# A minibinder for an AIG1-type G domain

The surface in question is a cluster of loops bearing aromatic and charged side chains, bordered by a long helix near the end of the chain. It belongs to an AIG1-type G domain-containing protein from Characoidei fish. All structures and binding effects here are a model's predictions, presumably reasonable but never measured.

Target sequence: MELRAVVFGGKFSGKTLLINAVFSNNLPQNQKRTAHCQKHQGNVLGRELTLVDTPGWWKHFLLSDTATFLKQELIQGVSLVNPGPHAIILAIEIDIPFEEKHRKAAEDHLKLLGGQIWKYAFVVFTRSHSLRERTIEEHIEHEGKALQWLIEKCGNRYCEFDSTVPNNTSQIKQMLEMIENIVQRNNSCYFQIEAKILEEATEWRETVKTKAKSRELKQLEQGTELDKDGK

The starting binder, 75 residues long, has no reliably predicted pose: SKIDEIIEDLKEYSDNEDDEEIAIEAAEYLAEYSFFNDDDEFVDELKERLMKNFGSAFYYYFIKFASDDDFFVFR

The predicted pose of the binder on its target:
Amino acid sequence: MELRAVVFGGKFSGKTLLINAVFSNNLPQNQKRTAHCQKHQGNVLGRELTLVDTPGWWKHFLLSDTATFLKQELIQGVSLVNPGPHAIILAIEIDIPFEEKHRKAAEDHLKLLGGQIWKYAFVVFTRSHSLRERTIEEHIEHEGKALQWLIEKCGNRYCEFDSTVPNNTSQIKQMLEMIENIVQRNNSCYFQIEAKILEEATEWRETVKTKAKSRELKQLEQGTELDKDGK
Amino acid sequence: SKIDEIIEDLKEYSDNEDDEEIAIEAAEYLAEYSFFNDDDEFVDELKERLMKNFGSAFYYYFIKFASDDDFFVFR
């Protein structure tokens, strides 16, 4: 069975560590930063799994404060999954208090992708070793209304993950079963971004490619060549 | 001002995150802004404020990201 998901979250939410633990990858130290979306594919517990890693947002930046490149990368993360993701994973680190500003940032950034995203979404609580003896349910109750709102918005779908446990088959299985349940509940449908949003993103990306190429050509030409117009 | 807001938001991370990691993220933000915008006054002012608050680590990564022609190119 093929399962496809995109992983979103704030900066330092542990998205890349989660993905690498799921696929049993080793990272060079530099690769824990995600400036661009990265697609990972492999067989995991008998499923063909695709996970796309995305850049994290600043946890108290609204969309209006967020760099345009980051907004486009969030859209690109969905577009990298063919024909579309079955599930949307929102990574939240458990060892940092979850406040209203974090809830607003998460809502605002996912809203960029369209309101239908929530029926495909679930939360993965990263760094769950920090729970020690508390259950994740006790943690959600203790954290308060901001986190509880977000969990409810995601259809009360959540699981936990501890990337410090080698070969954490139990928690990986729980995550894959959550994705499978979302697939079944949505009748094997997948999330799709509205065509207008994709068209605007495509136009902007072509502008970026043109600008990058212009900078590259200018650097290769080097030095002291004068413009024929006298400058 | 918007620059004051950005600096204050980034400084809130300093209580809970490695200052170098914050400097790297701030450098990425400014490099992106500089790549796509021709507002040299905003870029120069924000750069000076980020250098004051996050030091040479910020500047090193800013130059690294700003000089990489492929850093902001979609694949």
């Amino acid at each position: 069975m093929e399962l496809r998901a995109v992983v979103f979250g704030g900066k330092f939410s542990g998205k890349t560590l989660l993905i690498n633990a799921v696929f049993s990858n080793n990272l060079p130290q530099n690769q824990k930063r995600t400036a661009h979306c990265q697609k990972h594919q492999g067989n995991v517990l008998g499923r063909e799994l695709t996970l796309v890693d995305t850049p994290g947002w600043w946890k108290h930046f609204l969309l209006s404060d967020t760099a345009t490149f980051l907004k486009q990368e969030l859209i690109q993360g969905v577009s990298l999954v063919n024909p579309g993701p079955h599930a949307i994973i929102l990574a939240i680190e458990i060892d940092i208090p979850f406040e209203e500003k974090h809830r607003k940032a998460a809502e605002d950034h996912l809203k960029l992708l369209g309101g239908q995203i929530w029926k495909y979404a679930f939360v993965v609580f990263t760094r769950s070793h920090s729970l020690r003896e508390r259950t994740i349910e006790e943690h959600i109750e203790h954290e308060g209304k901001a986190l509880q709102w977000l969990i409810e918005k995601c259809g009360n779908r959540y699981c936990e993950f501890d990337s410090t446990v080698p070969n954490n088959t139990s928690q990986i299985k729980q995550m894959l079963e959550m994705i499978e349940n979302i697939v079944q509940r949505n009748n094997s449908c997948y999330f799709q971004i509205e065509a207008k949003i994709l068209e605007e993103a495509t136009e902007w990306r072509e502008t970026v490619k043109t600008k990058a190429k212009s900078r590259e050509l200018k650097q290769l030409e080097q030095g002291t060549e004068l413009d024929k117009d006298g400058k | 001002s918007k620059i004051d807001e950005i600096i204050e938001d980034l400084k809130e991370y300093s209580d809970n995150e490695d200052d170098e990691e914050i400097a790297i993220e701030a450098a990425e933000y400014l490099a992106e802004y500089s790549f796509f915008n021709d507002d040299d006054e905003f870029v120069d002012e924000l750069k000076e404020r980020l250098m004051k608050n996050f030091g040479s680590a910020f500047y090193y990564y800013f130059i690294k990201f700003a000089s990489d022609d492929d850093f902001f190119v979609f694949r």

Every replacement is in the binder, and each candidate is built from and compared with the best design so far.

## The binder's helices and loops against the site

Q: Does Glu12Asn + Glu17Leu + Glu32Phe + Phe35Gln improve predicted recognition of the target?

A: No, predicted recognition worsens. Three acids disappear, from helix 1 (position 12), the following loop (17) and helix 2 (32), while position 35 in helix 2 turns polar. Neither design docks convincingly, so contacts cannot explain the decline.

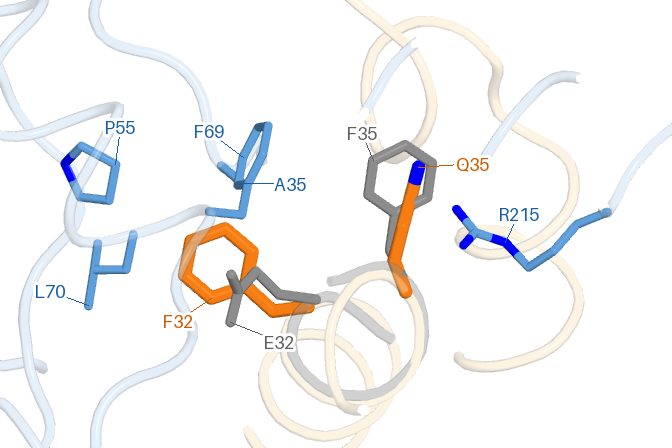
Glu32Phe + Phe35Gln near target Ala35, Phe69 and Arg215, with the old binder overlaid on the new pose (old side chains gray, new orange, target blue). Only one of the repeated predictions is pictured each time, with dashes for its possible hydrogen bonds; the text goes by what most predictions agree on, which may be fewer bonds.

Q: Should Glu5Leu + Val73Gly be considered a downgrade?

A: No, it is a large predicted upgrade and becomes the best design so far. A credible pose appears, with Leu5 in helix 1 resting on the target's His60 and Phe61, and Gly73 in the tail grazing target His36. Leucine plausibly suits those rings better than a charged glutamate, and glycine may let the tail bend, but their contributions cannot be separated.

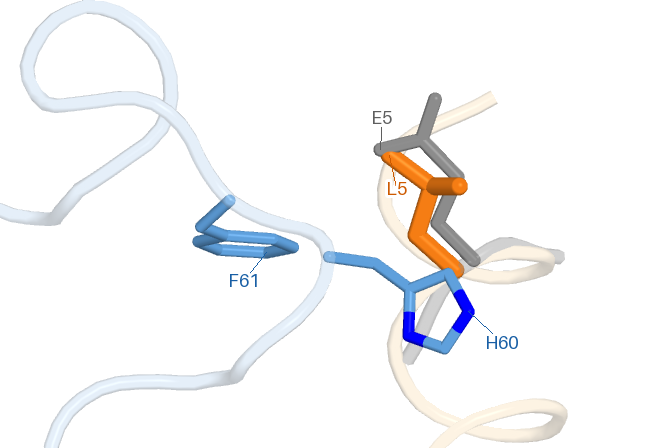
Glu5Leu beside target His60 and Phe61, with the old binder overlaid on the new pose.

Q: Would Glu8Lys + Asn16Lys + Ile24Glu + Asn37Asp be expected to mature affinity?

A: Yes, predicted affinity rises, and all four are carried forward. In helix 2, Glu24 keeps isoleucine's contact with the target's Arg33 and adds a salt bridge. Loop residue 37, formerly just brushing target Arg215, now hydrogen-bonds to it through its backbone, and binder Phe71 gains a backbone bond to target Thr34.

Lys8 in helix 1 still touches target His60 but loses a hydrogen bond. Lys16 in the first loop trades a bond to the backbone of target Asp95 for packing against it, staying on Ile96. Better charge matching may underlie the net gain.

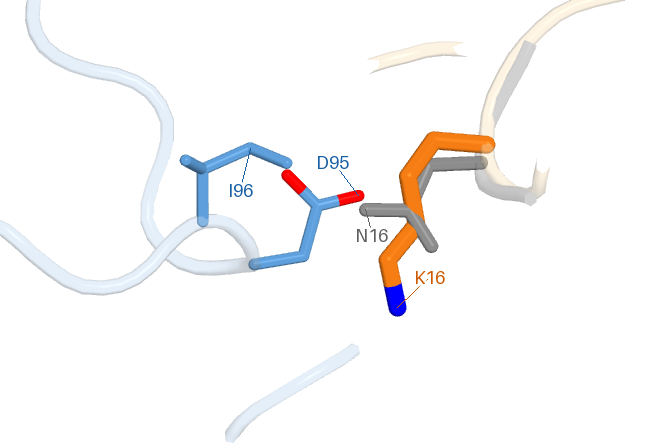
Asn16Lys beside target Asp95 and Ile96.

Q: If we swap in Asp9His + Glu12Asn + Tyr33Lys + Asp38Asn, does the modelled binder hold on any differently?

A: Yes, its predicted hold is far weaker, with no dependable pose. In helix 1, Asp9 had hydrogen-bonded to the target's Lys59 and His60 backbone and the His60 side chain, a network suited to a small carboxylate. Binder Glu12 and loop residue Asp38 had paired with target Lys101 and Lys211, while Tyr33 in helix 2 lay on target Ala67 and Phe69. Any of these losses could contribute.

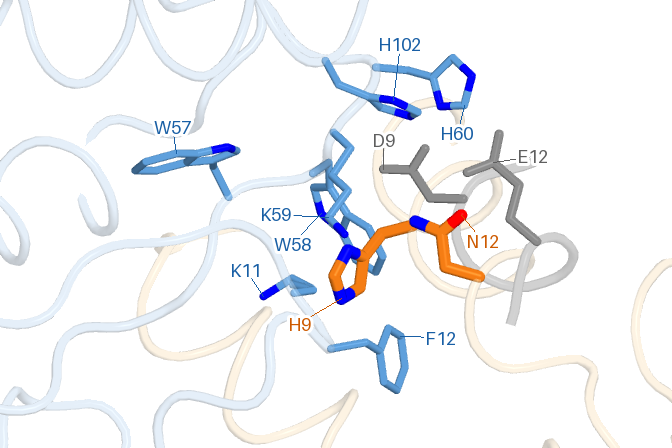
Asp9His + Glu12Asn near target Trp58, Lys59 and His60, overlaid on the earlier design's pose.

## Helix 2 and its neighbours

Q: Would Glu25Asp + Phe35Leu disrupt predicted binding?

A: Yes, severely. From helix 2, Glu25 packs against the target's Lys11 and Phe12 and forms salt bridges with both Lys11 and Arg33. Aspartate, one carbon shorter, keeps only the Arg33 bridge, suggesting that reach matters. Leu35, like the phenylalanine before it, only skims the target's long helix. Binder Asp9 also loses its bond to the backbone of target His60.

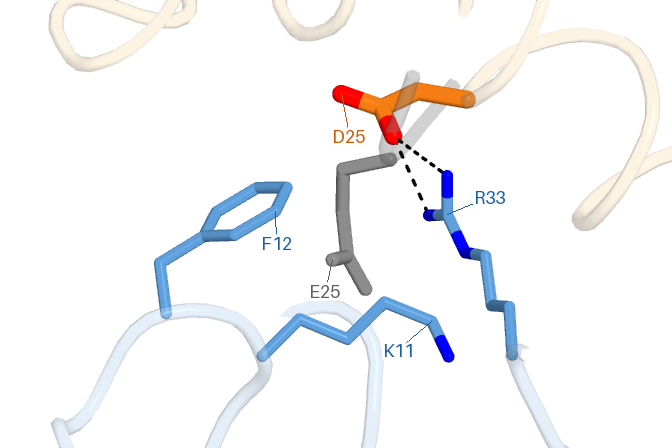
Glu25Asp among target Lys11, Phe12 and Arg33.

Q: Does Glu12Pro + Glu17Pro + Glu25Arg + Phe71Thr confer better recognition in the model?

A: No, predicted recognition is much worse, and the pose becomes uncertain. The three glutamates had paired with the target's Lys101, Arg127, Lys11 and Arg33, and the tail's Phe71 had covered target residues 33 to 35. Proline may also distort helix 1, and arginine brings positive charge to a positive patch. No single cause stands out.

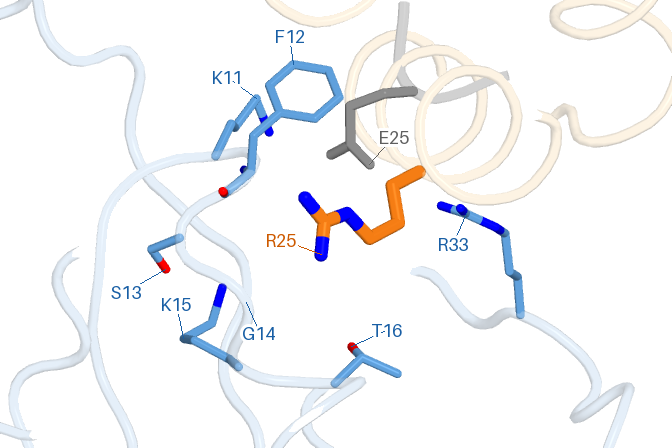
Glu25Arg near target Lys11, Phe12 and Arg33, overlaid on the earlier design's pose.

Q: Is Glu25Asp + Tyr29Asp a step down from the best design so far?

A: Yes, a steep predicted one. Asp25 keeps the target's Phe12 and Arg33 but loses Lys11, which pairs with Asp29 instead. Tyr29, in helix 2, had lain against target Trp58 and Phe69; aspartate touches only the tryptophan. The new salt bridge apparently cannot repay the lost reach and aromatic packing, nor can new bonds from binder Lys2 and Lys16.

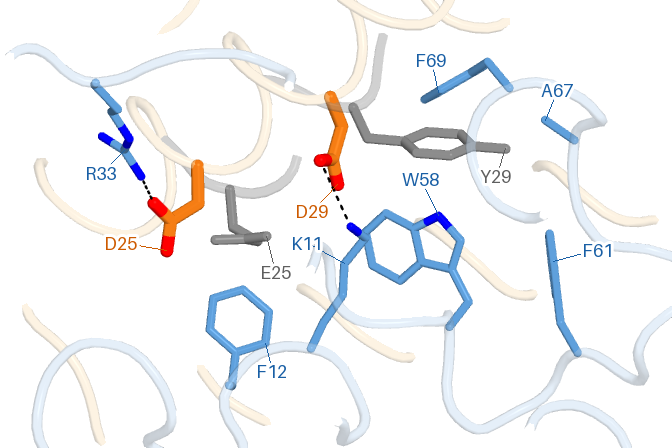
Tyr29Asp + Glu25Asp near target Lys11, Arg33, Trp58 and Phe69.

Q: Would Glu25Asp + Glu32Tyr + Phe35Asp + Asp69Glu count as affinity-maturing?

A: No, predicted affinity erodes sharply, and no trustworthy pose remains. Besides the shortening at 25, a bulky ring replaces Glu32, which had rested on the target's Ala35 and Phe69, and an acid replaces Phe35 near target Ala212. Binder Asp69, in the tail, had no stable contact to lose. Asp25 is a recurring suspect, though never tested alone.

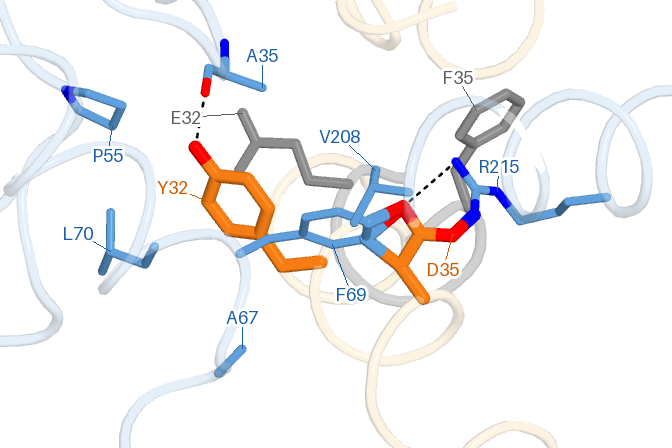
Glu32Tyr + Phe35Asp near target Ala35, Phe69, Val208 and Arg215.

Q: With Asp9Ala + Leu10Glu + Glu17Gln + Glu25Lys, does the binder's modelled grip change?

A: Yes, the predicted grip is far poorer, without a settled pose. Alanine cannot make Asp9's side-chain hydrogen bonds. Leu10 in helix 1 had packed on the target's Phe12 and Trp58, an unwelcoming place for a charge. Gln17 removes the acid facing target Arg127, and Lys25 reverses the charge facing target Lys11 and Arg33. The blame cannot be divided.

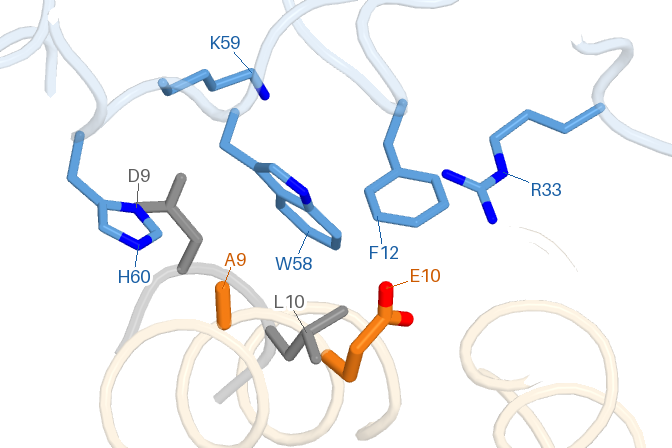
Asp9Ala + Leu10Glu near target Phe12, Trp58, Lys59 and His60.

Q: Is Glu17Trp + Glu25Phe expected to disrupt binding?

A: Yes, predicted binding suffers badly, and the model cannot place the binder confidently. Both glutamates had touched the target's Phe12, so rings might seem reasonable. However, they forfeit the salt bridges to target Arg127, Lys11 and Arg33, and may be too bulky.

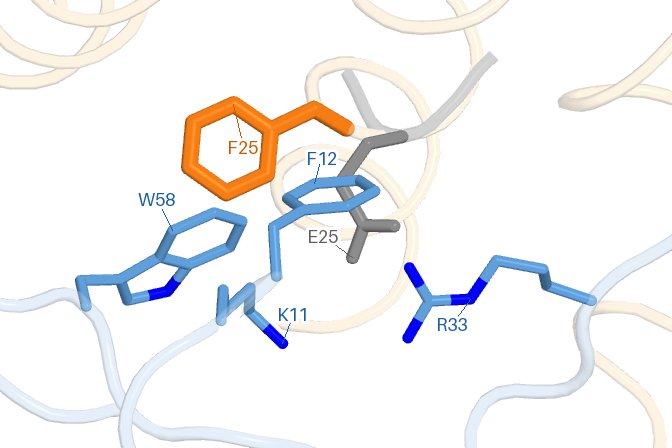
Glu25Phe near target Lys11, Phe12, Arg33 and Trp58.

## The tail and the loop facing target Phe12

Q: Does Glu21Asp + Phe71Tyr improve recognition of the target?

A: No, predicted recognition declines. Position 21 in helix 2 grazes the target's Phe12 either way. Tyr71 keeps phenylalanine's packing on target Arg33, Thr34 and Ala35, along with both backbone hydrogen bonds. The contacts leave this result unexplained.

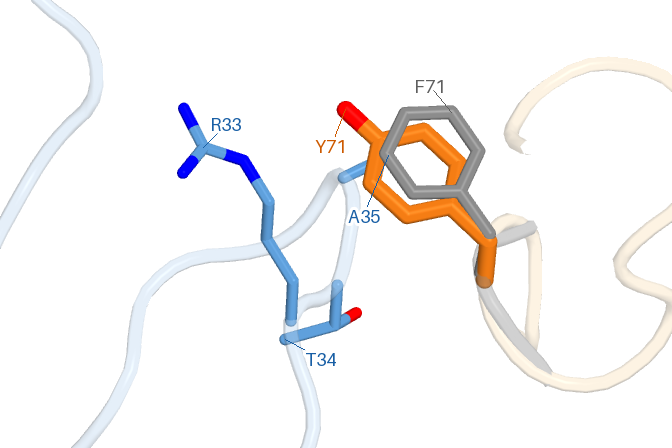
Phe71Tyr against target Arg33, Thr34 and Ala35.

Q: Should Lys16Tyr + Glu28Tyr be considered a downgrade?

A: Yes, a large one in the prediction. Tyr16 still packs on the target's Asp95 and Ile96, but offers the acid no positive charge. In helix 2, Tyr28 exchanges a salt bridge with target Arg33 for packing and a bond to the Thr34 backbone. Binder Glu24, Glu25 and Tyr29 each lose a contact, suggesting that helix 2 sits less well.

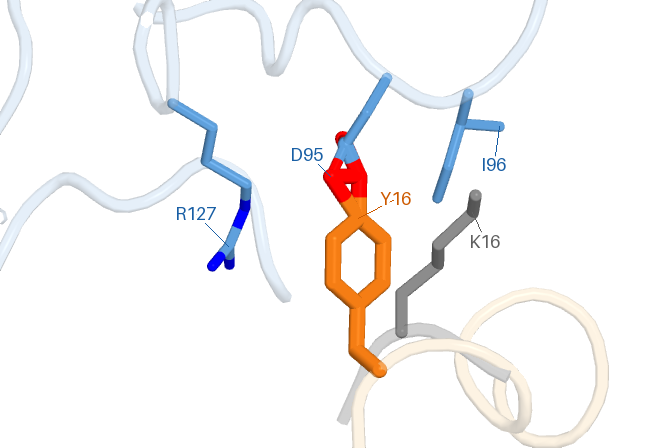
Lys16Tyr near target Asp95, Ile96 and Arg127.

Q: Would Glu17Gln + Tyr33Ile be an affinity-maturing change?

A: Yes, predicted affinity improves, making this the best design so far. Gln17 stays on the target's Phe12 but gives up the Arg127 salt bridge. Ile33 leaves target Phe69 and only brushes Ala67, and binder Glu12 loses its bridge to target Lys101.

The edited positions thus hardly explain the gain. It may come from helix 1 settling, since binder Lys2 and Tyr13 now hydrogen-bond to the backbone of target Asp65 and Lys11, respectively. Gln17 also appeared in an earlier losing candidate, whose other replacements now look more suspect.

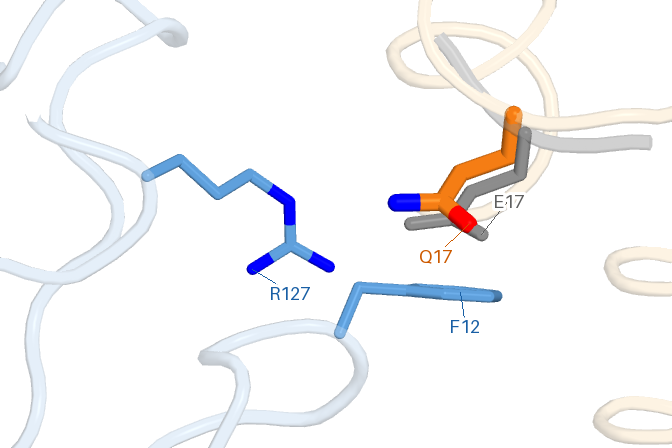
Glu17Gln near target Phe12 and Arg127.

## Around target Arg33 and Phe69

Q: If we swap in Glu24Tyr + Glu28Tyr + Ile33Met + Phe74Met, is the predicted hold any different?

A: Yes, the modelled hold weakens. Both tyrosines touch the target's Arg33, but two salt bridges to it vanish. Met33 packs on target Ala67 and makes a backbone bond to Arg215, while Met74 in the tail moves from target Ala212 to His36, Val208 and Lys209. Binder Phe71 loses its bond to target Thr34. The added packing seems a poor substitute for charge pairing.

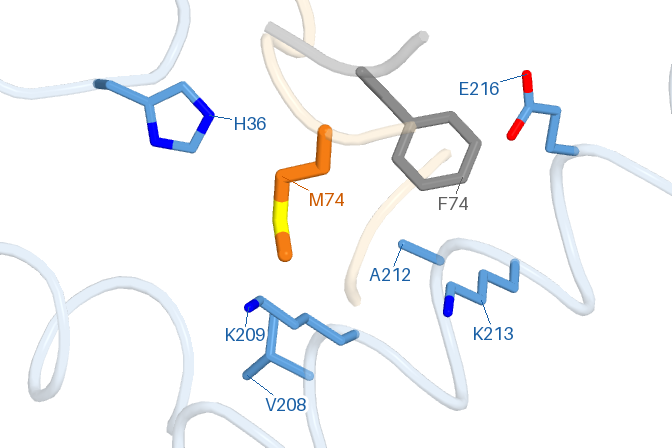
Phe74Met near target His36, Val208, Lys209 and Ala212.

Q: Would Lys8Ser + Glu24Asp + Glu25Arg + Glu32Trp disturb binding in the model?

A: Yes, predicted binding is weaker, though a pose survives. Ser8 scarcely reaches the target's His60, and Asp24 keeps its bridge to target Arg33 without the packing. Arg25 remains on target Phe12 but loses both salt bridges and probably repels Arg33. Trp32 adds target Leu70 to the Ala35 and Phe69 contacts, without rescuing the combination.

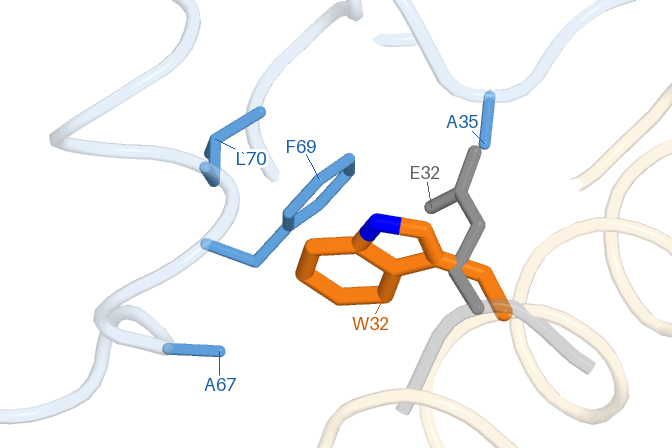
Glu32Trp near target Ala35, Phe69 and Leu70.

Q: Does Glu25Asp + Tyr29Asp confer better recognition now that Gln17 and Ile33 are present?

A: No, predicted recognition is again far worse. The target's Lys11 once more switches from binder position 25 to 29. Tyr29 had already lost target Phe69 in this background, so that contact cannot be the whole explanation. Binder Asp9 and Tyr13 lose bonds to the target backbone and Gln17 leaves target Phe12, suggesting that the disturbance spreads.

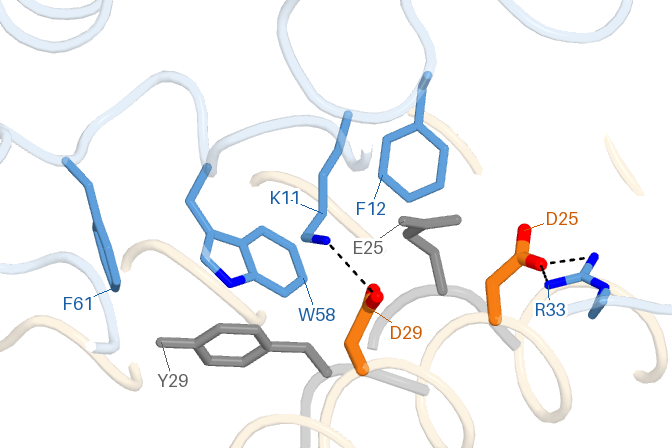
Glu25Asp + Tyr29Asp near target Lys11, Phe12, Arg33 and Trp58.

Q: Is Lys8Arg + Glu32Gln + Asp40Ser + Phe71Leu a downgrade?

A: Yes, a predicted downgrade. Arg8 gains a hydrogen bond to the target's His60, and Gln32 one to the backbone of target Ala35. However, Ser40 in helix 3 abandons a salt bridge with target Arg215, and Leu71 touches only target Ala35, losing the Arg33 and Thr34 packing and both backbone bonds. These losses plausibly outweigh the gains.

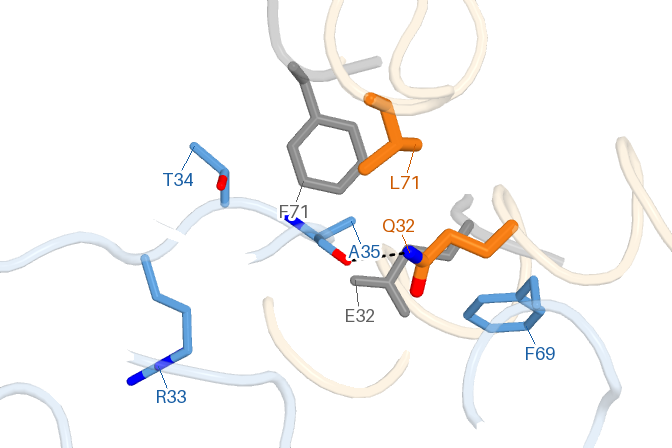
Phe71Leu + Glu32Gln near target Arg33, Thr34, Ala35 and Phe69.

## The whole interface

The best design overall carries Glu5Leu + Glu8Lys + Asn16Lys + Glu17Gln + Ile24Glu + Tyr33Ile + Asn37Asp + Val73Gly. It is predicted to bind far better than the start, with a confidently modelled interface.

Its sequence: SKIDLIIKDLKEYSDKQDDEEIAEEAAEYLAEISFFDDDDEFVDELKERLMKNFGSAFYYYFIKFASDDDFFGFR

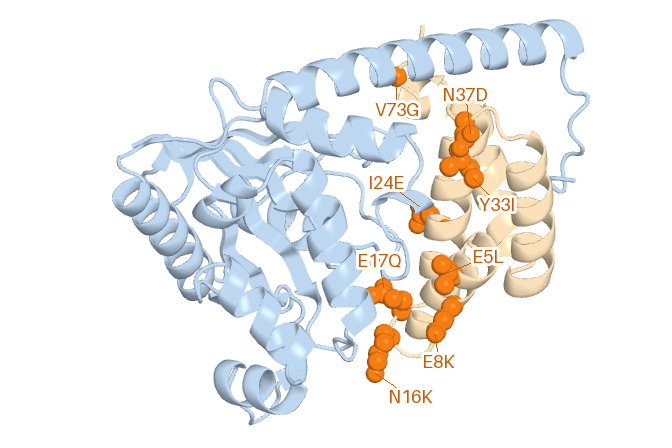
The final complex, target pale blue and binder pale orange, with side chains that differ from the start as orange spheres.

Since replacements always came in groups, preferences at single positions are inferences. On helix 1, the predictions favor nonpolar Leu5, Ile6 and Leu10 against the target's aromatic patch of Phe12, Trp58, His60 and Phe61. Binder Asp9 supplies a short acid for the target's Lys59–His60 loop, and binder Tyr13 hydrogen-bonds to target Glu93 and the Lys11 backbone.

On helix 2, they favor glutamates at 24, 25 and 28 around the target's Arg33, with Glu25 long enough to reach Lys11 too, and an aromatic Tyr29 on target Trp58. Further along, they favor Asp40 opposite target Arg215, binder Phe36 against target Phe69, Val208 and Ala212, and binder Phe71 along target residues 33 to 35.

The predictions argue against shortening or reversing the acid at binder position 25, trading the helix 2 glutamates for rings, putting acids at 10 or 29, and replacing Asp9 or Phe71. The salt bridges to the target's Lys101 and Arg127 appear dispensable, whereas every candidate that gave up one to Arg33 fared worse.